The target is ferrous iron transport protein A, from bacteria.

Target sequence: MEGRVVLLNGDMVGVRLNDSSYSVFRMIDQLKQVPVEIGDSFIGSLSTTGPQLLLHCRTQQWVEVRIKLARSQIAAKTKRFIRSSTPRLAH

Starting binder: MSRRERRRRALRALGAFREFAQELQRELGALKRAGVPPESPEARRVLGLVADADDNYGELYRALRRGPDRALRVARRNRRFQRRAERRLAAA

Backbone model:
């Protein structure tokens, strides 16, 4: 799957998948802070919960993540899940 | 074959395909640990297979909720994908 970042909250990243569903993951690679921005793309196992290794396309870096919510059909559920799991973004 | 036996067969296929997808994940992790760049042909090949297997596993998982006949059709497609992927990895 490929996913495009639509939501950020600290180390929590919400992506829209290329089938128009949503996934949420937490970045867990502490050796390097990958600068994630809205509109960035990730490639990998985005629709299976648990530990995954993803490619961050803009930086061409491996990112270790944990998929917390997989392939949700509902954007509001995705946003609520991100807010309930970590401190919210100021925007 | 009974409906119950078709469902059992589809569940076994789901488990076997999950094991294959996990093997691909381990190969991708091994490339990262070996320092293979993400843009290399090896990494791009394995990453593409990982991404495709993720989609195929999800489709079989959802097909089981719809019924055993649909699940077995998806399982056969997933087995064909696995055979192609294994050939590509062996050819590299």

All the structures and binding effects that follow are computed by a model, and none is measured.

## Step 1: positions 28 and 51

We begin with two binder mutations, L to K at position 28 and A to Q at position 51, and predicted affinity falls sharply. In the parent sequence, L28 on helix 1 rests against the target's L53 and W62. A51 on helix 2 lies against target G44 and shares a backbone hydrogen bond with target M1. The variant cannot be placed reliably. Either a charge on a hydrophobic patch or extra bulk in a close fit could be responsible.

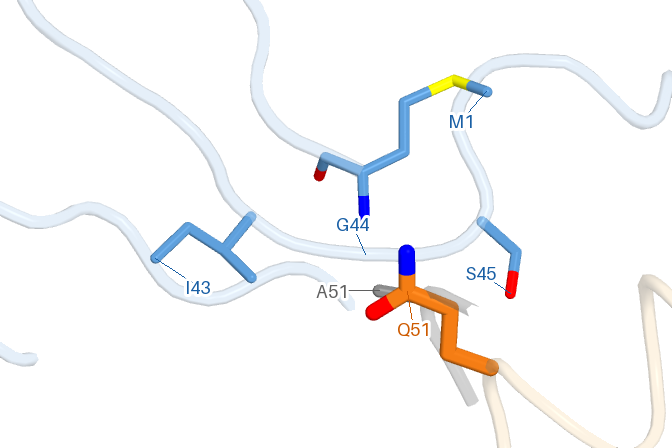
A to Q at position 51 near target M1, G44 and S45, with the old side chain gray, the new one orange and target residues blue. Only one of the repeated predictions is pictured each time, with dashes for its possible hydrogen bonds; the text counts only contacts that most of the models share.

## Step 2: positions 25 and 51

With Q to Y at position 25 and A to G at position 51, predicted binding is much weaker. The binder's Q25, on helix 1, hydrogen bonds to target S45 and Q52. Tyrosine may not fit there, and glycine gives up a methyl group and tends to loosen helices. With no trustworthy pose, we cannot separate the two.

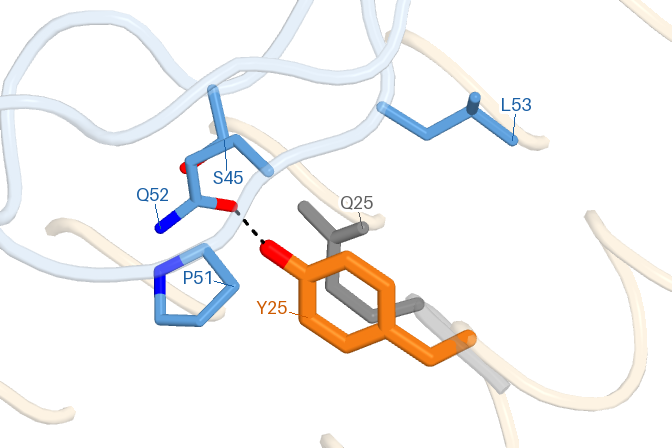
Q to Y at position 25, beside target S45, Q52 and L53.

## Step 3: position 54

D to E at position 54 is predicted to diminish binding. From helix 2, the binder's D54 hydrogen bonds to a target loop: the backbone of L46, S47 and T48, and the side chains of the last two. Glutamate keeps the charge, yet its placement is uncertain, which suggests that length matters here.

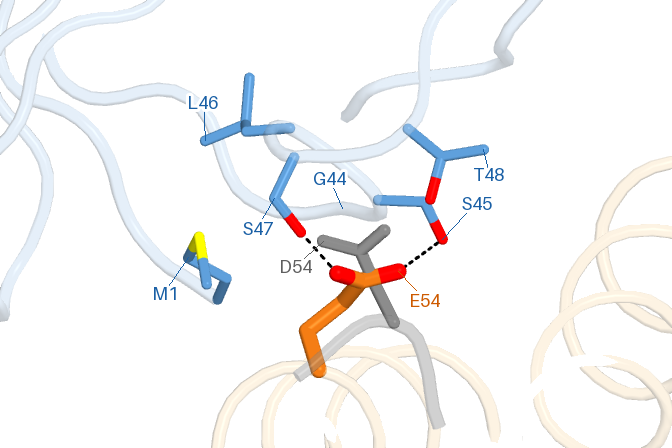
D to E at position 54, with target S45, L46, S47 and T48.

## Step 4: positions 47 and 54

Pair L to D at position 47 with D to Q at position 54, and the predicted effect is strongly negative. The binder's L47, on helix 2, sits against target I43 and L55, poor company for a carboxylate. Glutamine may also be too long for the loop. Both are inferences, since no dependable pose emerges.

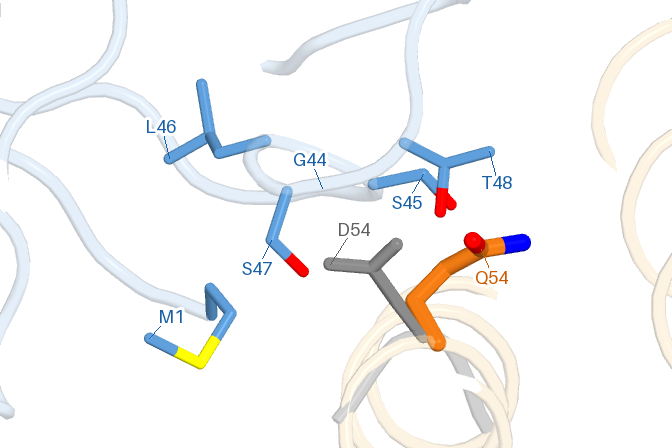
D to Q at position 54 near target S45, S47 and T48, overlaid on the earlier pose.

## Step 5: position 28

L to I at position 28 is predicted to destabilize the complex, and leaves the binding arrangement in doubt. Isoleucine is just as hydrophobic but branches closer to the backbone. Target L53 and W62 seem to need leucine's shape as well as its greasiness.

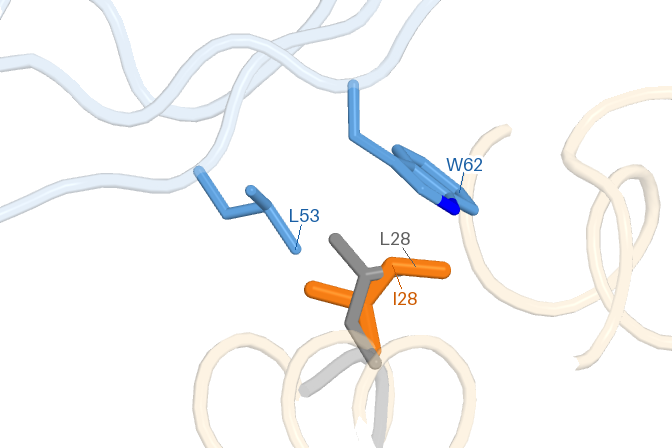
L to I at position 28, next to target L53 and W62.

## Step 6: positions 25 and 47

Next come Q to T at position 25 and L to Y at position 47. Predicted affinity falls a long way, and the model settles on no clear pose. Threonine may be too short to reach target S45 and Q52, while tyrosine may crowd target I43 and L55.

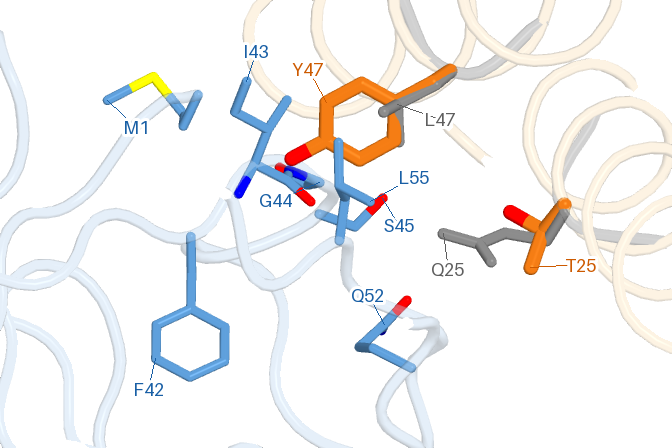
L to Y at position 47 and Q to T at position 25, overlaid on the earlier pose near target I43, S45, Q52 and L55.

## Step 7: positions 25 and 50

Q to L at position 25, together with V to E at position 50, is predicted to diminish binding greatly. Leucine cannot make glutamine's hydrogen bonds. The binder's V50, on helix 2, only grazes target S45, and glutamate adds a charge there. Lacking a reliable structure, we cannot apportion the loss.

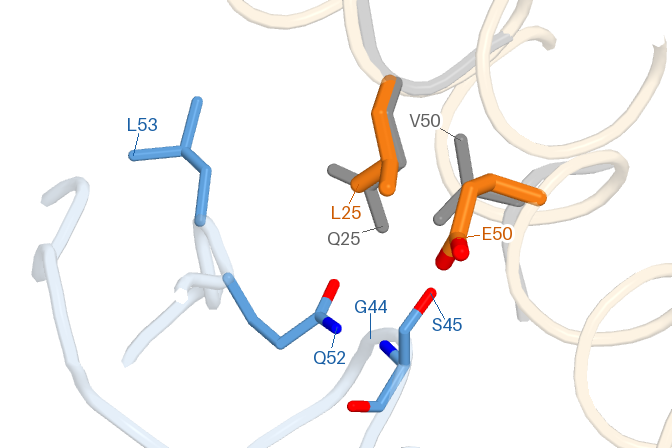
Q to L at position 25 and V to E at position 50, overlaid on the earlier pose near target S45 and Q52.

## Step 8: position 47

For L to Q at position 47, predicted binding is far weaker, with the pose unresolved. Glutamine is close to leucine in size, so the likely problem is a polar amide facing the target's hydrophobic I43 and L55.

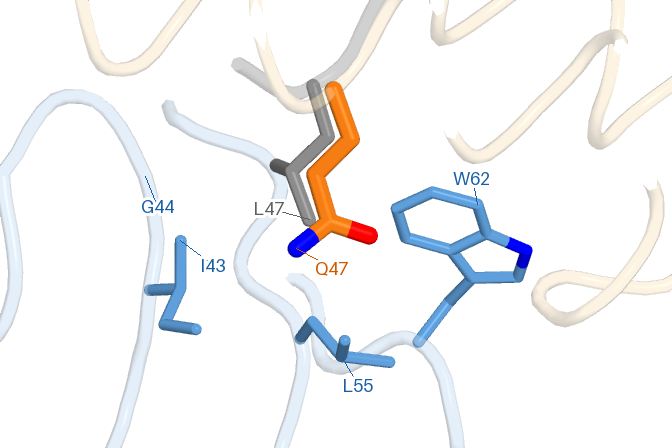
L to Q at position 47, with target I43, L55 and W62.

## Step 9: position 25

Q to I at position 25 has a large negative predicted effect, and the binder finds no convincing placement. This mutation comes alone, so Q25 itself matters in this parent sequence, probably through its hydrogen bonds to target S45 and Q52.

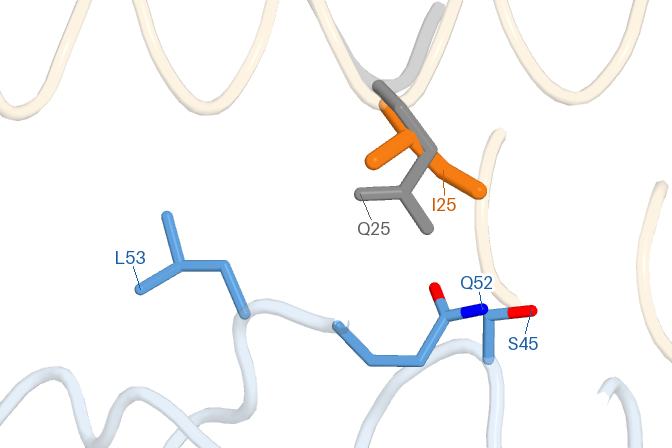
Q to I at position 25, beside target S45 and Q52.

## Step 10: position 39

With E to S at position 39, predicted affinity rises. The binder's E39, in the loop between helices 1 and 2, only brushes target Q60, and serine has no lasting contact. Nearby, however, binder V36 gains a backbone hydrogen bond to target W62. Perhaps the smaller side chain lets the loop settle. This variant becomes the parent sequence.

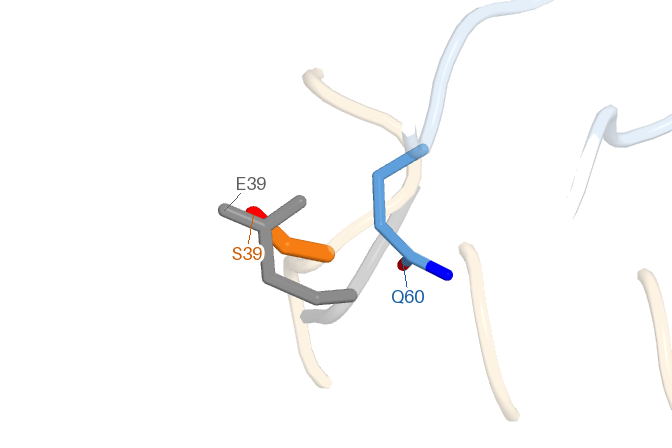
E to S at position 39, near target Q60.

## Step 11: positions 58 and 60

G to N at position 58 and L to E at position 60, both on helix 2, leave predicted binding essentially unchanged. Where glycine scarcely meets target R71, asparagine leans on it and hydrogen bonds to target S47. Binder position 60 stays clear of the target either way. The added contacts bring no evident benefit, and neither mutation is kept.

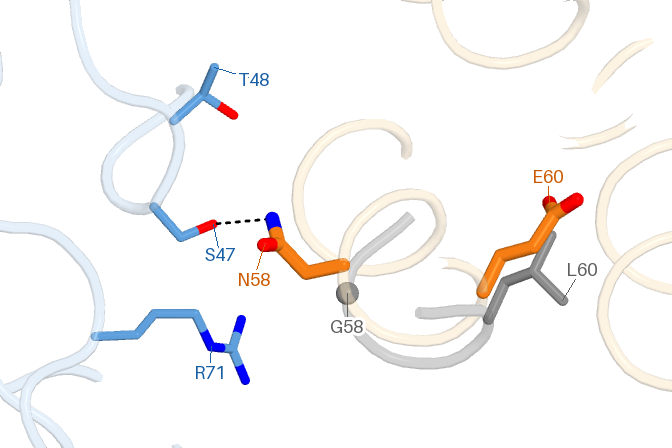
G to N at position 58 and L to E at position 60, with target S47, T48 and R71.

## Step 12: positions 54 and 60

D to N at position 54, with L to E at position 60, is predicted to boost binding greatly. The binder's D54 hydrogen bonds to target S47 and T48 and touches M1 and S45. N54 instead hydrogen bonds to target S45 and rests on T48.

The interface shifts around it. Binder L47 moves from target I43 and L55 to L54 and W62, binder A51 meets target S45, and binder Q25 loses its bond to target Q52.

Asparagine keeps aspartate's length, drops the charge and can donate hydrogen bonds, which may permit this new seating. Binder E60 still has no stable contact, so N54 is the likelier cause, though it is not tested alone. Both mutations enter the parent sequence.

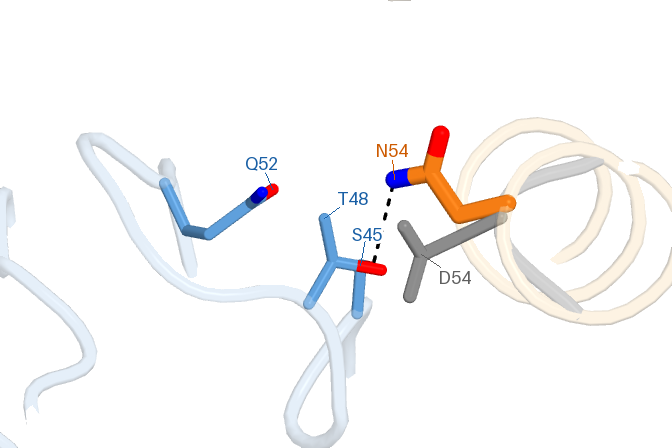
D to N at position 54 near target S45, T48 and Q52, with the old binder overlaid on the new pose.

## Step 13: positions 36 and 54

Now take V to K at position 36 and N to D at position 54: predicted affinity falls. The binder's K36 preserves the backbone bond to target W62. Aspartate returns to target L46 and S47, binder Q25 bonds to target S45 and Q52 again, and binder L47 leaves target L54 and W62 for I43. Extra hydrogen bonds do not make up for what appears to be a poorer seating, although lysine may contribute.

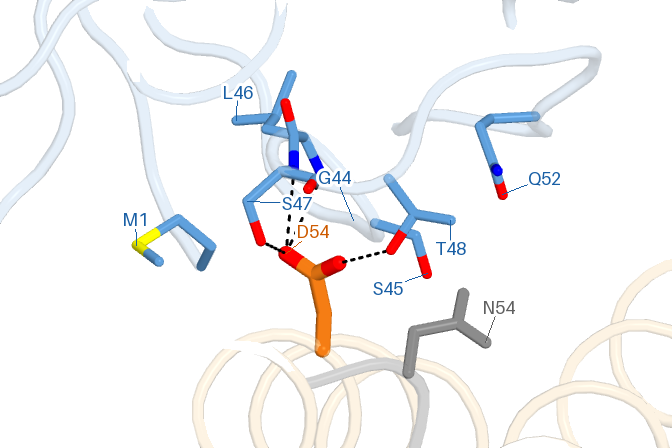
N to D at position 54, with target S45, L46, S47 and T48.

## Step 14: position 51

A to V at position 51 is predicted to destabilize the complex severely. Alanine touches target S45, and valine touches G44 too, but binder L47 slips from target L54 and W62 to I43. The branched side chain plausibly acts as a wedge where the helix runs close to the target.

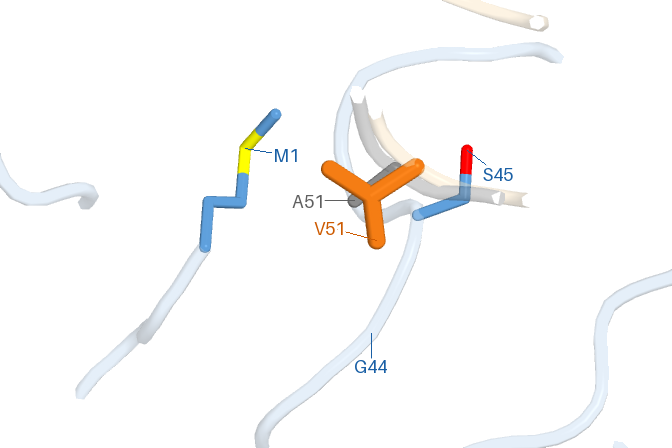
A to V at position 51, against target G44 and S45.

## Step 15: position 39

The predicted effect of S to L at position 39 is negative. In the current parent sequence, serine lies against target Q60, and leucine adds target L55. That contact does not explain the loss, but serine now outperforms both larger residues tried, hinting that this loop prefers something small.

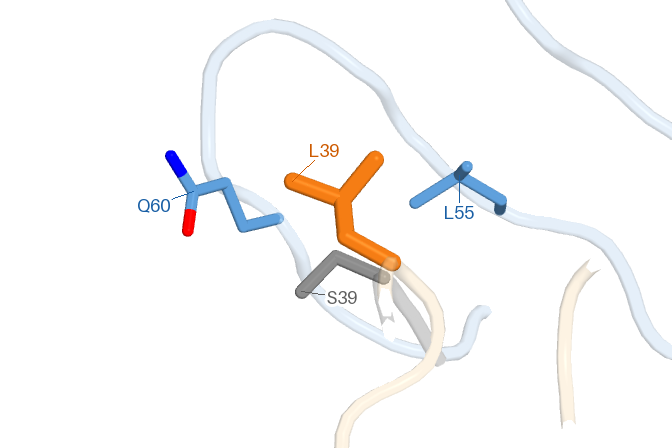
S to L at position 39, near target L55 and Q60.

## Step 16: positions 37 and 54

When P to A at position 37 accompanies N to D at position 54, predicted binding is much weaker. Proline and alanine both just skim target W62. Aspartate again bonds to target L46 and S47, and binder L47 retreats to target I43 and L55. The same drift as in step 13 implicates aspartate, while losing proline may also loosen the binder's loop.

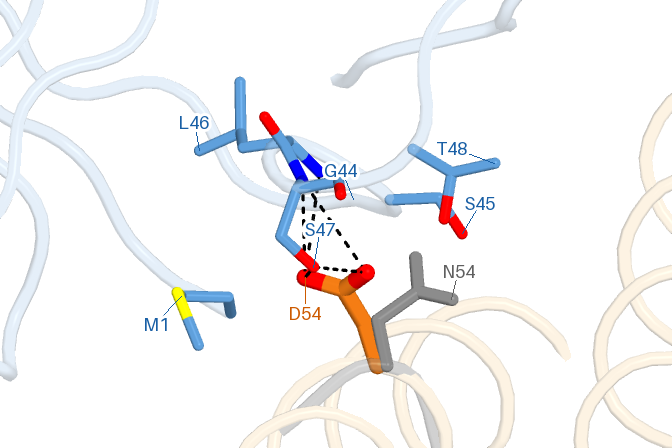
N to D at position 54 near target S45, L46 and S47, with the old binder overlaid on the new pose.

## Step 17: position 58

G to N at position 58, this time alone, leaves predicted affinity about level. Glycine makes no persistent contact, and asparagine adds a hydrogen bond to target T48. A bond at the interface edge may simply replace one to water. The parent sequence keeps glycine.

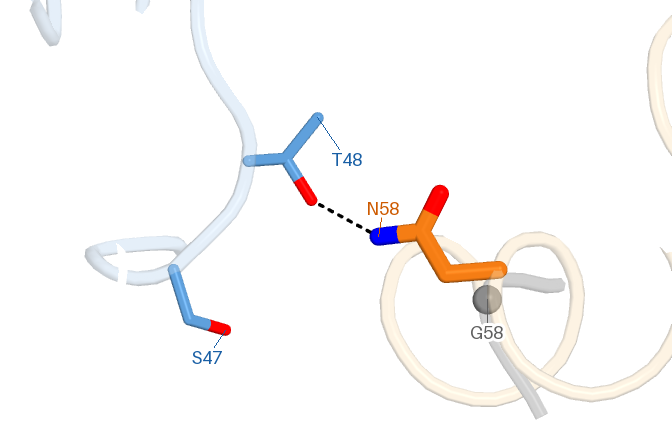
G to N at position 58, beside target S47 and T48.

## Step 18: position 47

L to M at position 47 is predicted to diminish binding. Methionine keeps leucine's contact with target W62 but exchanges target L54 for I43, G44 and L55. It touches more residues, yet its flexible chain may fit less snugly.

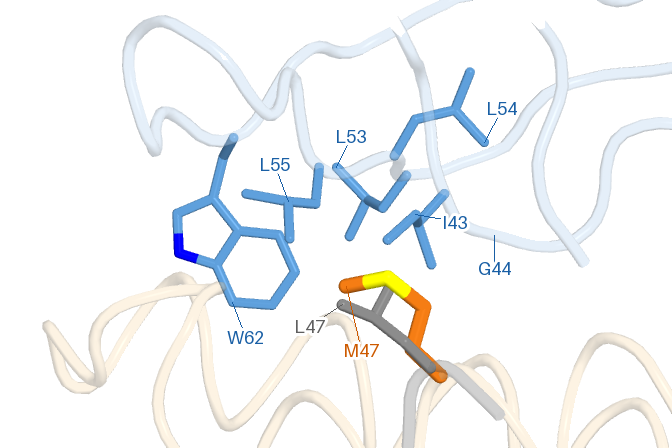
L to M at position 47, among target I43, G44, L54, L55 and W62.

## Step 19: positions 28 and 43

With L to K at position 28 and A to N at position 43, predicted affinity falls steeply. Binder L28 and A43, one from each helix, both lie on target W62, and L28 also covers target L53. No credible pose remains. Either polar replacement could spoil this hydrophobic cluster.

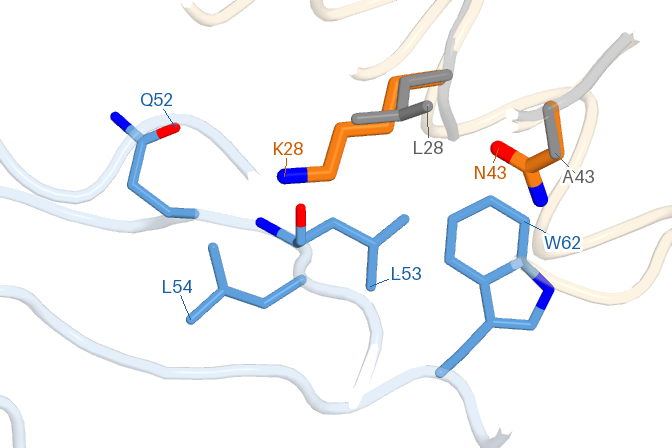
L to K at position 28 and A to N at position 43, overlaid on the earlier pose near target L53 and W62.

The best design overall is therefore the one from step 12, carrying E to S at position 39, D to N at position 54 and L to E at position 60. Its predicted binding is far stronger than the starting binder's, and its interface is modelled with confidence.

Final binder: MSRRERRRRALRALGAFREFAQELQRELGALKRAGVPPSSPEARRVLGLVADANDNYGEEYRALRRGPDRALRVARRNRRFQRRAERRLAAA

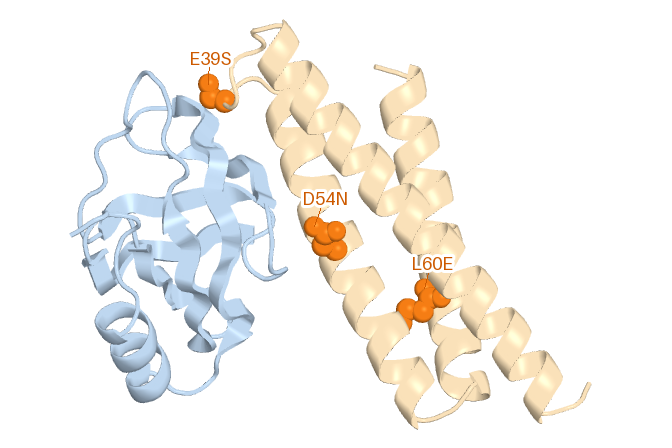
The whole final complex, with the target pale blue, the binder pale orange and the side chains that differ from the start as orange spheres.

## What this target wants

The predictions favor close packing around the target's W62 and neighboring L53, L54 and L55. Binder L28, K32, P38, A43 and L47 supply it, and V36 adds a backbone hydrogen bond. At binder positions 28 and 47, leucine is preferred over everything tried, even isoleucine at 28 and methionine at 47.

Along the target's S45 to T48 loop, they favor a small alanine at binder position 51 and a short, neutral asparagine at 54. Beside these, binder D55 hydrogen bonds to target S47 and forms a salt bridge with target R71. Serine suits binder position 39. Binder Q25 matters in the starting arrangement, though it is not among the final contacts.

The predictions argue against polar or charged groups in place of the two leucines, bulk at binder positions 39 and 51, and longer side chains or a return to aspartate at 54. They also give little reason to add contacts for their own sake, since how the binder sits appears to matter more than how much it touches.